# Mutations at a nanobody interface with a BamA POTRA domain

The nanobody covered a surface formed by a helix, a β-strand and the neighboring loops of a POTRA domain from BamA, the outer membrane protein assembly factor of Nitratidesulfovibrio vulgaris. Every structure here was modelled, and every verdict on binding is a prediction from the computed interface rather than a measurement.

Target sequence: VYINRVLVEGNQKTRDNVVLREMRIADGDMFEGAKLRRSNERLNRTRYFSQVDTELVPTQKEDEVDLKVKVKEQ

Starting nanobody: QLQLVESGGGLVQAGGSLRLSCTASGFTYVMGWFRQGPGKEREFVASINWRDGSTNYADSVKGRFTISRDNAKNTLYLQMNSLKSEDTAVYYCAAIDFGLRGMRFGVNFAAYWGKGTRVTVSS

Folding the sequences together gives this model.
């Protein structure tokens, strides 16, 4: 299964790219759980966020998902 | 870091029952069971989502297998009834560290796997 879009939520004062630059999964990549785990580790190391939750959400295409990254700013 | 330890496999006569257990060493979002039979690819059996408690079953096991959890023991169970020779496989506990919405636990989603427990169903 591959990633359609990486979507960032919950970031009111930080820009999306602050989150996206820490990700090791990007739009169009094949999903790998290890890369998501590494991405979560990187986000937590910034200390910008008190909480990071990720979720795969189906699209209309069977082999495709969106990756939602929900953060809670500190 | 997260460890999954399965138990409960064994040899059982067709029509019999077994209960598999999987203890997790920490928090998970979704847990499930997969199996790999002789000469076959690893296939989905059942899953349970910690967020909303929802369950999913492969069609081949619906009505015969029941997935459940014990939050206090951080343990996942698979109750397997009315076993058939086709159920012979190594059963794997799997977990993911992210949420799933409205979709089945895909084999390539798992972040963690157990070592597996062998189930043999004799005729």

Residues are numbered sequentially along each chain, not by an antibody scheme. At the start, binder G99 and R101 paired with the target strand through backbone hydrogen bonds at T54 and L56. Binder F98, L100, M103 and F109 gathered around target L56.

## Trial 1: G99→R + A111→S

Predicted affinity rose with G99→R + A111→S. Binder R99 kept the backbone hydrogen bonds to target T54 and L56 and laid its side chain against E55, which glycine could not do. Binder A111 had only grazed target R37, whereas S111 formed a backbone hydrogen bond to it. Binder N108 also gained a backbone bond with target G33, and binder Y112 settled against target R37. Neither mutation could be credited alone, and both entered the parent sequence, the best design so far.

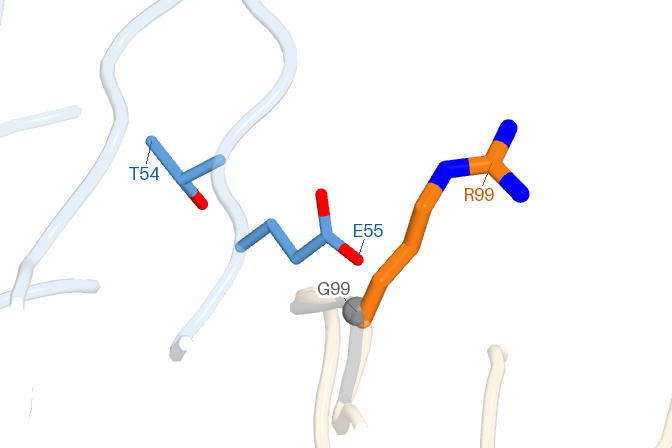
Binder G99→R beside target T54 and E55, with the old side chain in gray, the new one in orange and target residues in blue. Each close-up shows one of several predicted models, with close polar atoms joined by dashes; some don't hold up in repeat predictions, and the text doesn't count them.

## Trial 2: I96→A + S111→A

The pair I96→A + S111→A was computed to be unfavorable and was dropped. Binder A111 retained the backbone bond to target R37 and also rested against it, while position 96 had no consistent target contact as either residue. The contacts did not explain the decline, although the isoleucine may have supported the binding loop from within.

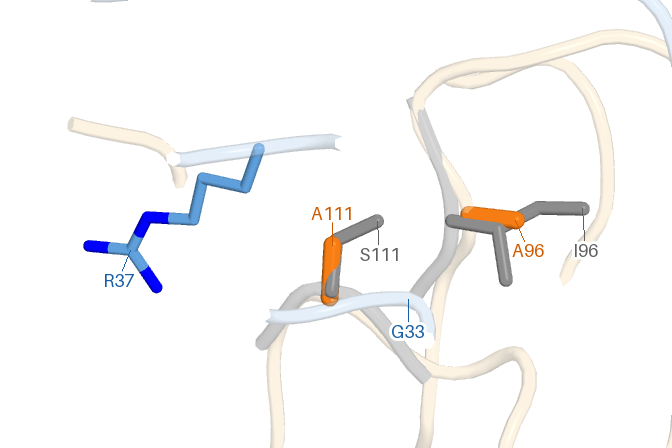
Binder S111→A + I96→A, with target G33 and R37.

## Trial 3: R101→Y + N108→T

The modelled interface deteriorated sharply with R101→Y + N108→T, and the parent sequence stood. Binder R101 had formed a salt bridge with target E55, despite the like charge of K68 nearby, and binder N108 had bonded to the backbone of target G33. The variant could not be placed reliably, so its contacts were unknown. Tyrosine cannot form that salt bridge, which may account for part of the loss.

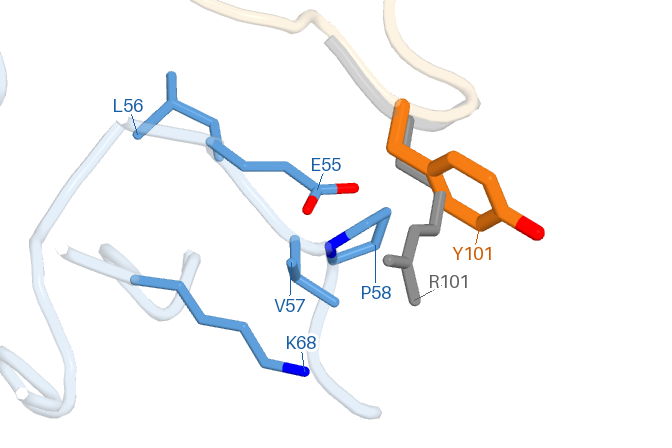
Binder R101→Y among target E55, L56, V57, P58 and K68.

## Trial 4: Y29→F + D97→L + F109→Y

Predicted affinity fell steeply with Y29→F + D97→L + F109→Y, and none was kept. No dependable binding mode emerged. The mutations removed the binder Y29 hydroxyl, the likely source of a hydrogen bond to target D53, and the D97 charge near target R37. They also added a hydroxyl where binder F109 had met the nonpolar target residues V1, F31 and L56. Any of these could have contributed.

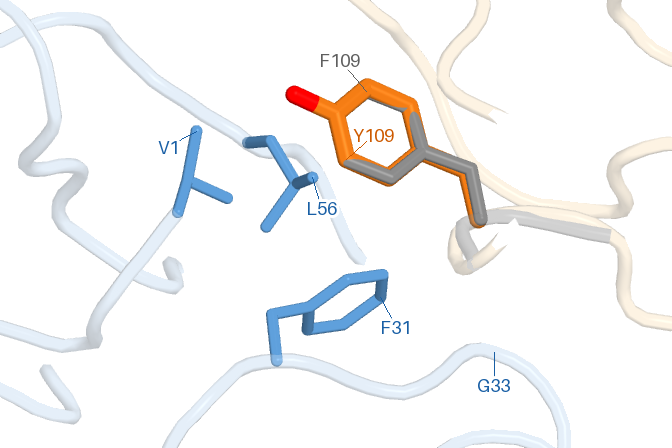
Binder F109→Y with target V1, F31, G33 and L56.

## Trial 5: F98→Y + S111→H

With F98→Y + S111→H, the modelled interaction got weaker, leaving the parent sequence unchanged. Binder Y98 contacted target F31, L36, T54 and L56, as phenylalanine had. Binder H111 leaned on target G33 and R37 but lost the backbone bond to R37. The cost may have come from that lost bond or from placing a hydroxyl in a largely nonpolar patch.

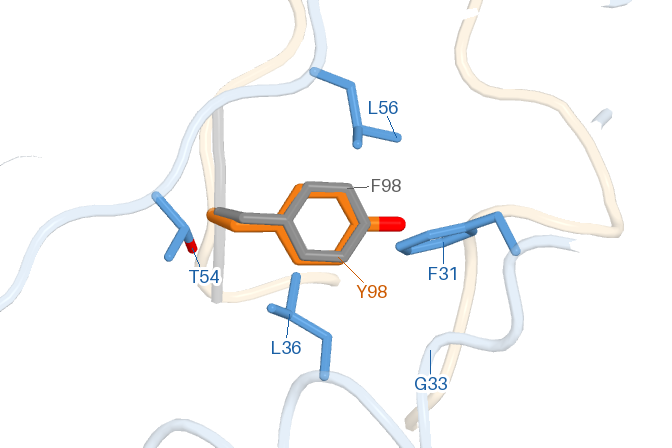
Binder F98→Y with target F31, L36, T54 and L56.

## Trial 6: F98→T + F109→T

F98→T + F109→T was computed to be strongly unfavorable and was discarded. Both binder phenylalanines had covered target F31 and L56, and the variant had no well-defined position on the target. Threonine was probably too short and polar to replace the rings at one or both sites.

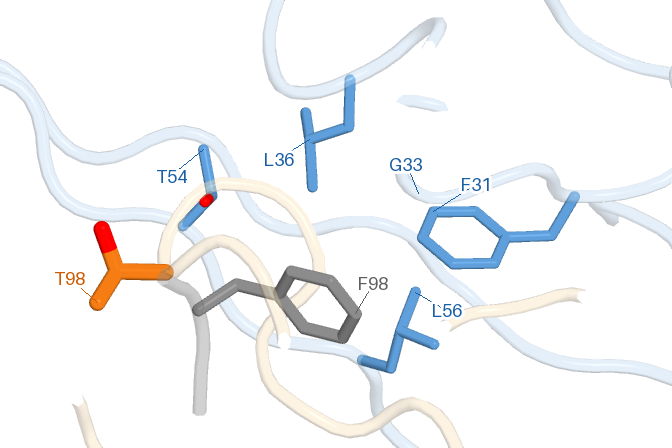
Binder F98→T, laid onto the parent's pose, with target F31, L36, T54 and L56.

## Trial 7: R99→Y + S111→A

Predicted affinity was essentially unchanged by R99→Y + S111→A, so the parent sequence was retained. Binder Y99 preserved the strand pairing and lay against target D53 and E55, while binder R51 gained a salt bridge to E55. In exchange, binder A111 only brushed target R37, and binder N108, F109 and Y112 lost their contacts with target G33, L56 and R37, respectively. Gains along the strand seemed to offset losses elsewhere.

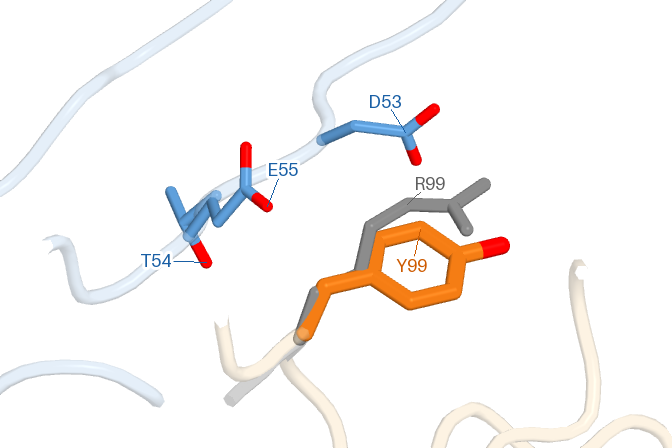
Binder R99→Y beside target D53, T54 and E55.

## Trial 8: F98→G + A110→D

The modelled interaction became much weaker with F98→G + A110→D, which was set aside. No trustworthy complex was obtained. Glycine removed the ring that had covered target F31, L36, T54 and L56, a plausible cause. However, binder D110 also introduced a charge where alanine had skimmed target G33 and A34.

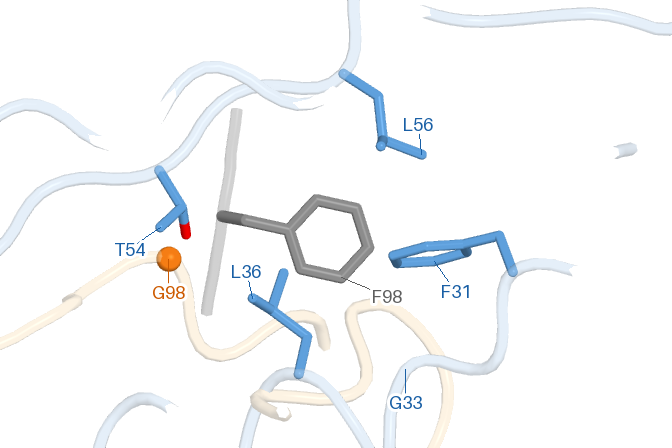
Binder F98→G, superimposed on the parent's pose, with target F31, L36, T54 and L56.

## Trial 9: L100→W + R101→I

L100→W + R101→I produced a large fall in predicted affinity and was not adopted. Binder L100 had rested on target L56, where tryptophan may have been too bulky. Isoleucine at 101 could not replace the salt bridge to target E55. Both explanations remained tentative because the variant's placement was uncertain.

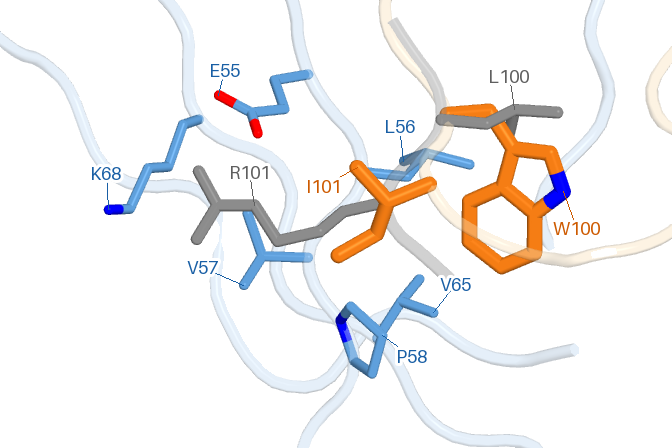
Binder R101→I + L100→W with target E55, L56, V57, P58, V65 and K68.

## Trial 10: F98→Q + M103→W

Under F98→Q + M103→W, the modelled interface deteriorated severely, and the parent sequence remained. The new contacts could not be established. Glutamine put a polar amide in place of the binder ring facing target F31 and L36. Tryptophan replaced a flexible methionine that had fitted against target L56, P58 and V65. Lost hydrophobic contact, crowding or both may have been responsible.

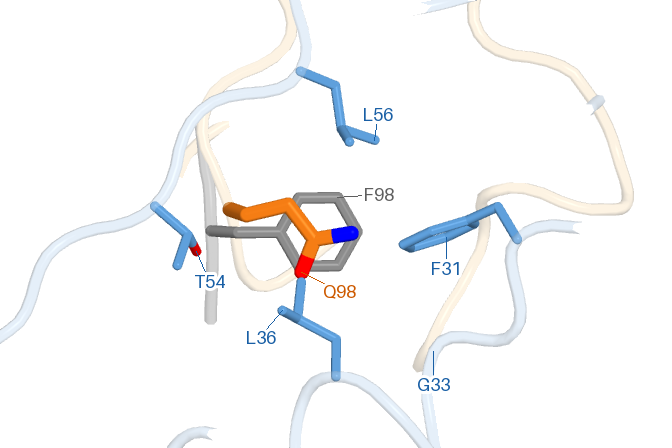
Binder F98→Q near target F31, L36, T54 and L56.

## Trial 11: R99→E + M103→L

R99→E + M103→L was computed to be highly unfavorable and was rejected. The model gave no reliable arrangement of the chains. Binder R99 had lain against target E55, so a glutamate there may have been repelled. Leucine kept position 103 hydrophobic, but its branched shape may have fitted less well than methionine.

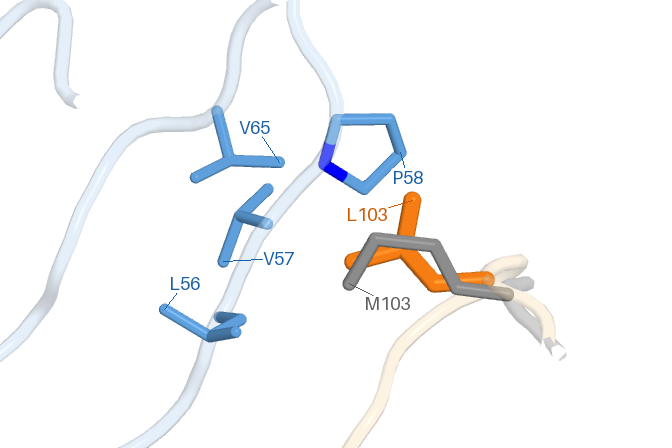
Binder M103→L with target L56, V57, P58 and V65.

## Trial 12: M103→T + N108→G

Predicted affinity dropped far below that of the parent sequence with M103→T + N108→G, and neither was kept. The binding geometry was unresolved. Threonine probably lacked methionine's reach toward target L56, P58 and V65. Glycine could in principle keep the backbone bond to target G33, but may have loosened the binder loop.

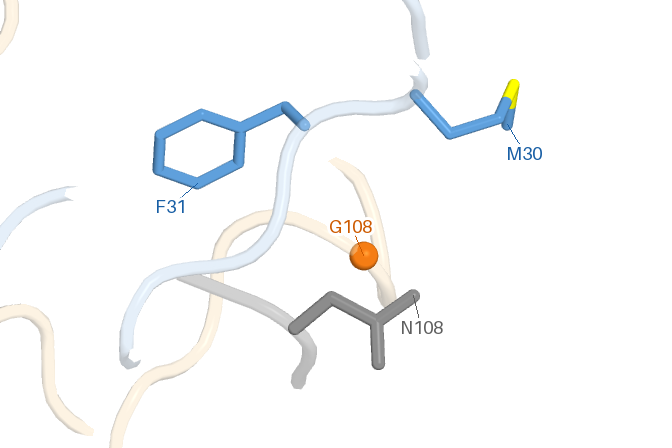
Binder N108→G beside target M30 and F31.

## Trial 13: R51→S + R99→S + L100→I

The modelled interaction weakened greatly with R51→S + R99→S + L100→I, so the parent sequence stood. Binder R51 had made no persistent target contact, whereas binder R99 and L100 had met target E55 and L56. A shorter side chain at 99 or altered branching at 100 might have disturbed this strand contact, but no credible complex was available to show it.

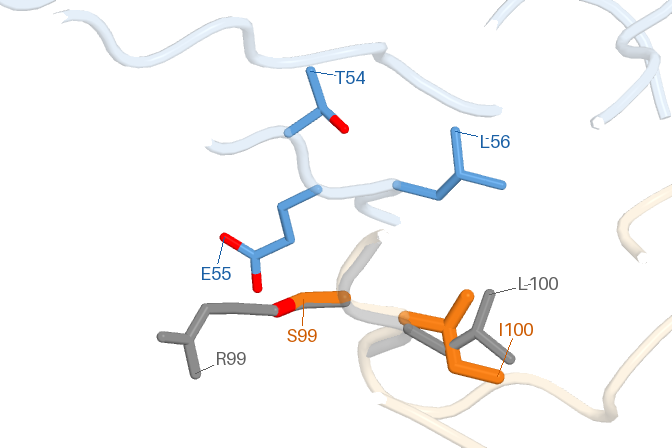
Binder R99→S + L100→I along target T54, E55 and L56.

## Trial 14: G106→R + Y112→W

The modelled interface improved with G106→R + Y112→W, and both joined the parent sequence. Binder G106 had made no lasting target contact, but R106 reached target D63 to form a salt bridge. Binder W112 lay against target R37 as tyrosine had, offering the arginine a broader aromatic face. The new charge pair was the clearest difference, although the larger ring may also have helped.

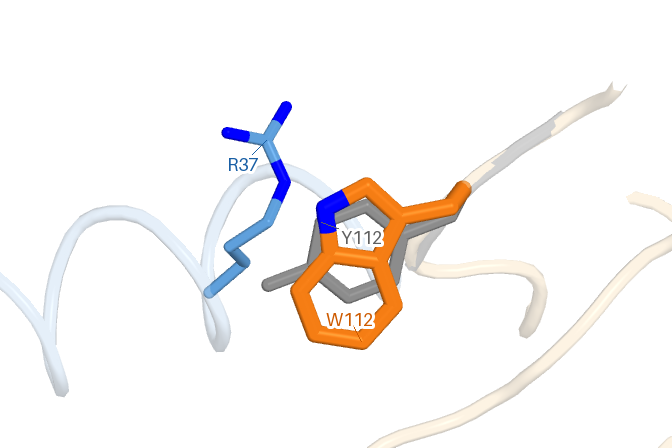
Binder Y112→W beside target R37.

## Trial 15: D97→E + R106→N

Predicted affinity fell with D97→E + R106→N, and the pair was dropped. The longer binder E97 gained hydrogen bonds to target N40 and the R37 backbone. However, binder N106 lost the salt bridge to target D63, binder N108 lost a bond to the target F31 backbone, and binder S111 no longer packed against R37. These losses apparently outweighed the new bonds.

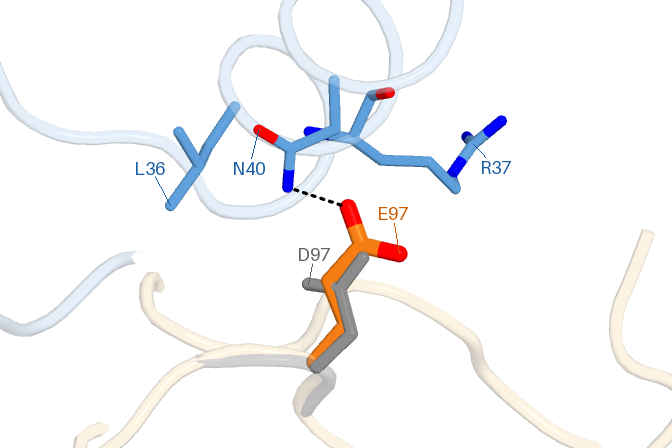
Binder D97→E with target L36, R37 and N40.

## Trial 16: F98→W + N108→E + S111→A

F98→W + N108→E + S111→A was computed to be favorable, and all three entered the parent sequence. Binder W98 kept the phenylalanine's contacts and extended to target G33, suggesting that the patch had room for a larger ring. Binder E108 retained the backbone bond with G33 and bonded to the backbone of target V1 instead of F31. Binder A111 held target R37 as serine had, and binder R101 shifted its packing from target P58 to E55. No single mutation was isolated as the cause.

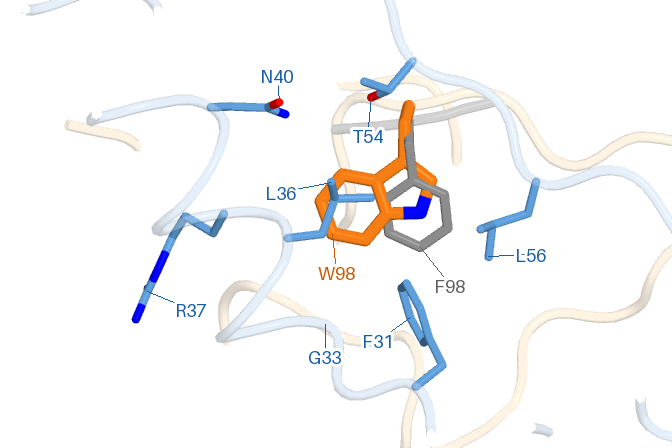
Binder F98→W among target F31, G33, L36, T54 and L56.

## Trial 17: N49→K + M103→L

With N49→K + M103→L, the modelled interaction got far weaker, and neither was retained. The variant could not be positioned with confidence. Binder N49 had lacked regular target contact, whereas M103 had touched target L56, P58 and V65. This second large decline involving leucine suggested that methionine's shape mattered, although other mutations accompanied it both times.

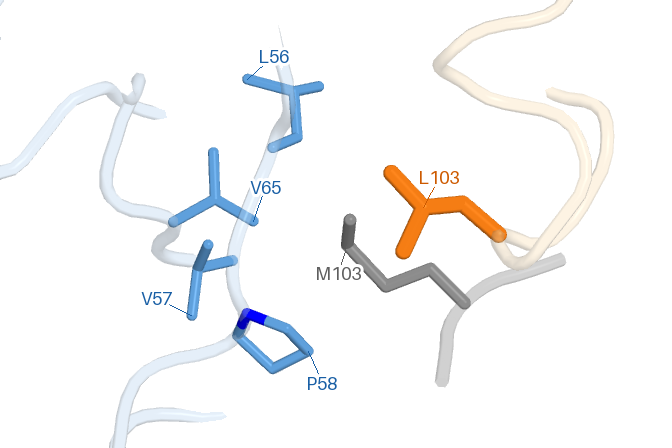
Binder M103→L near target L56, V57, P58 and V65.

## Trial 18: D97→E + R99→G

The modelled interface deteriorated with D97→E + R99→G, leaving the parent sequence in place. Binder G99 maintained the strand pairing but gave up the packing and salt bridge that R99 by then made with target E55. Binder E108 lost its bond with target G33, and binder A111 its packing against target R37. New contacts, including binder E97 against R37 and a salt bridge from binder R51 to target D53, did not appear to compensate.

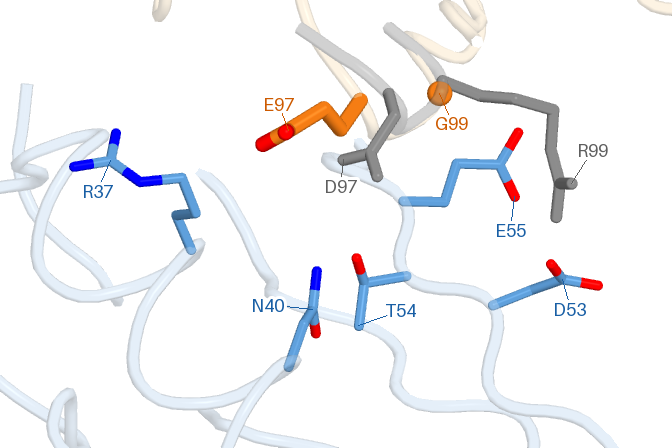
Binder R99→G + D97→E with target R37, N40, D53, T54 and E55.

## Trial 19: L100→A + R106→K

Predicted affinity fell sharply with L100→A + R106→K, which was discarded. Binder A100 scarcely reached target L56, and binder W98 lost contact with target G33. Binder K106, although still positive, lost the salt bridge to target D63 and most of the contact with V1. Side-chain reach probably mattered at one or both mutated positions.

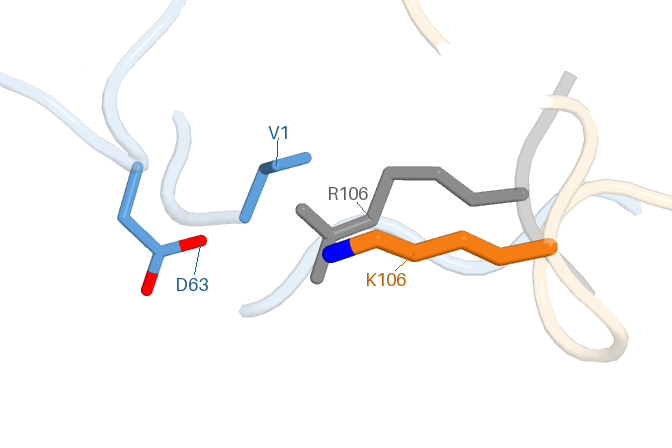
Binder R106→K beside target V1 and D63.

## The resulting design and the target's preferences

The best design came from trial 16 and differed from the start by F98→W + G99→R + G106→R + N108→E + Y112→W, with position 111 restored to alanine. Its predicted binding was far stronger than that of the starting nanobody, although confidence in the modelled interface was moderate.

Final sequence: QLQLVESGGGLVQAGGSLRLSCTASGFTYVMGWFRQGPGKEREFVASINWRDGSTNYADSVKGRFTISRDNAKNTLYLQMNSLKSEDTAVYYCAAIDWRLRGMRFRVEFAAWWGKGTRVTVSS

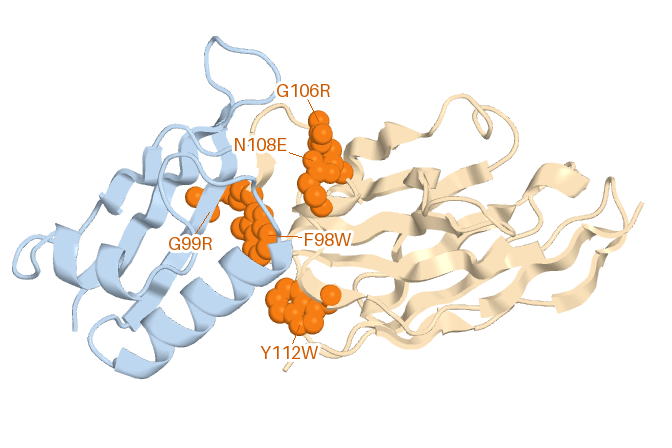
The whole final complex, with the target in pale blue, the binder in pale orange and side chains that differ from the start as orange spheres.

The predictions favored a binder loop that paired its backbone with target T54 and L56 and covered the hydrophobic patch around F31, L36 and L56. That cover came from tryptophan or phenylalanine at binder position 98, leucine at 100, methionine at 103 and phenylalanine at 109. Around it, they favored arginines at 99 and 101 facing target E55 and another at 106 reaching target D63, although tyrosine at 99 was tolerated in one variant. On the helix, backbone bonds linked binder positions 108 and 111 to target G33 and R37, with a small residue at 111 and an aromatic one at 112.

Because mutations were always combined, the changes to avoid were inferred. They included small or polar replacements in the hydrophobic cluster, reshaping of binder L100 or M103, an acidic residue opposite target E55, and loss of the arginine at binder position 101 or 106.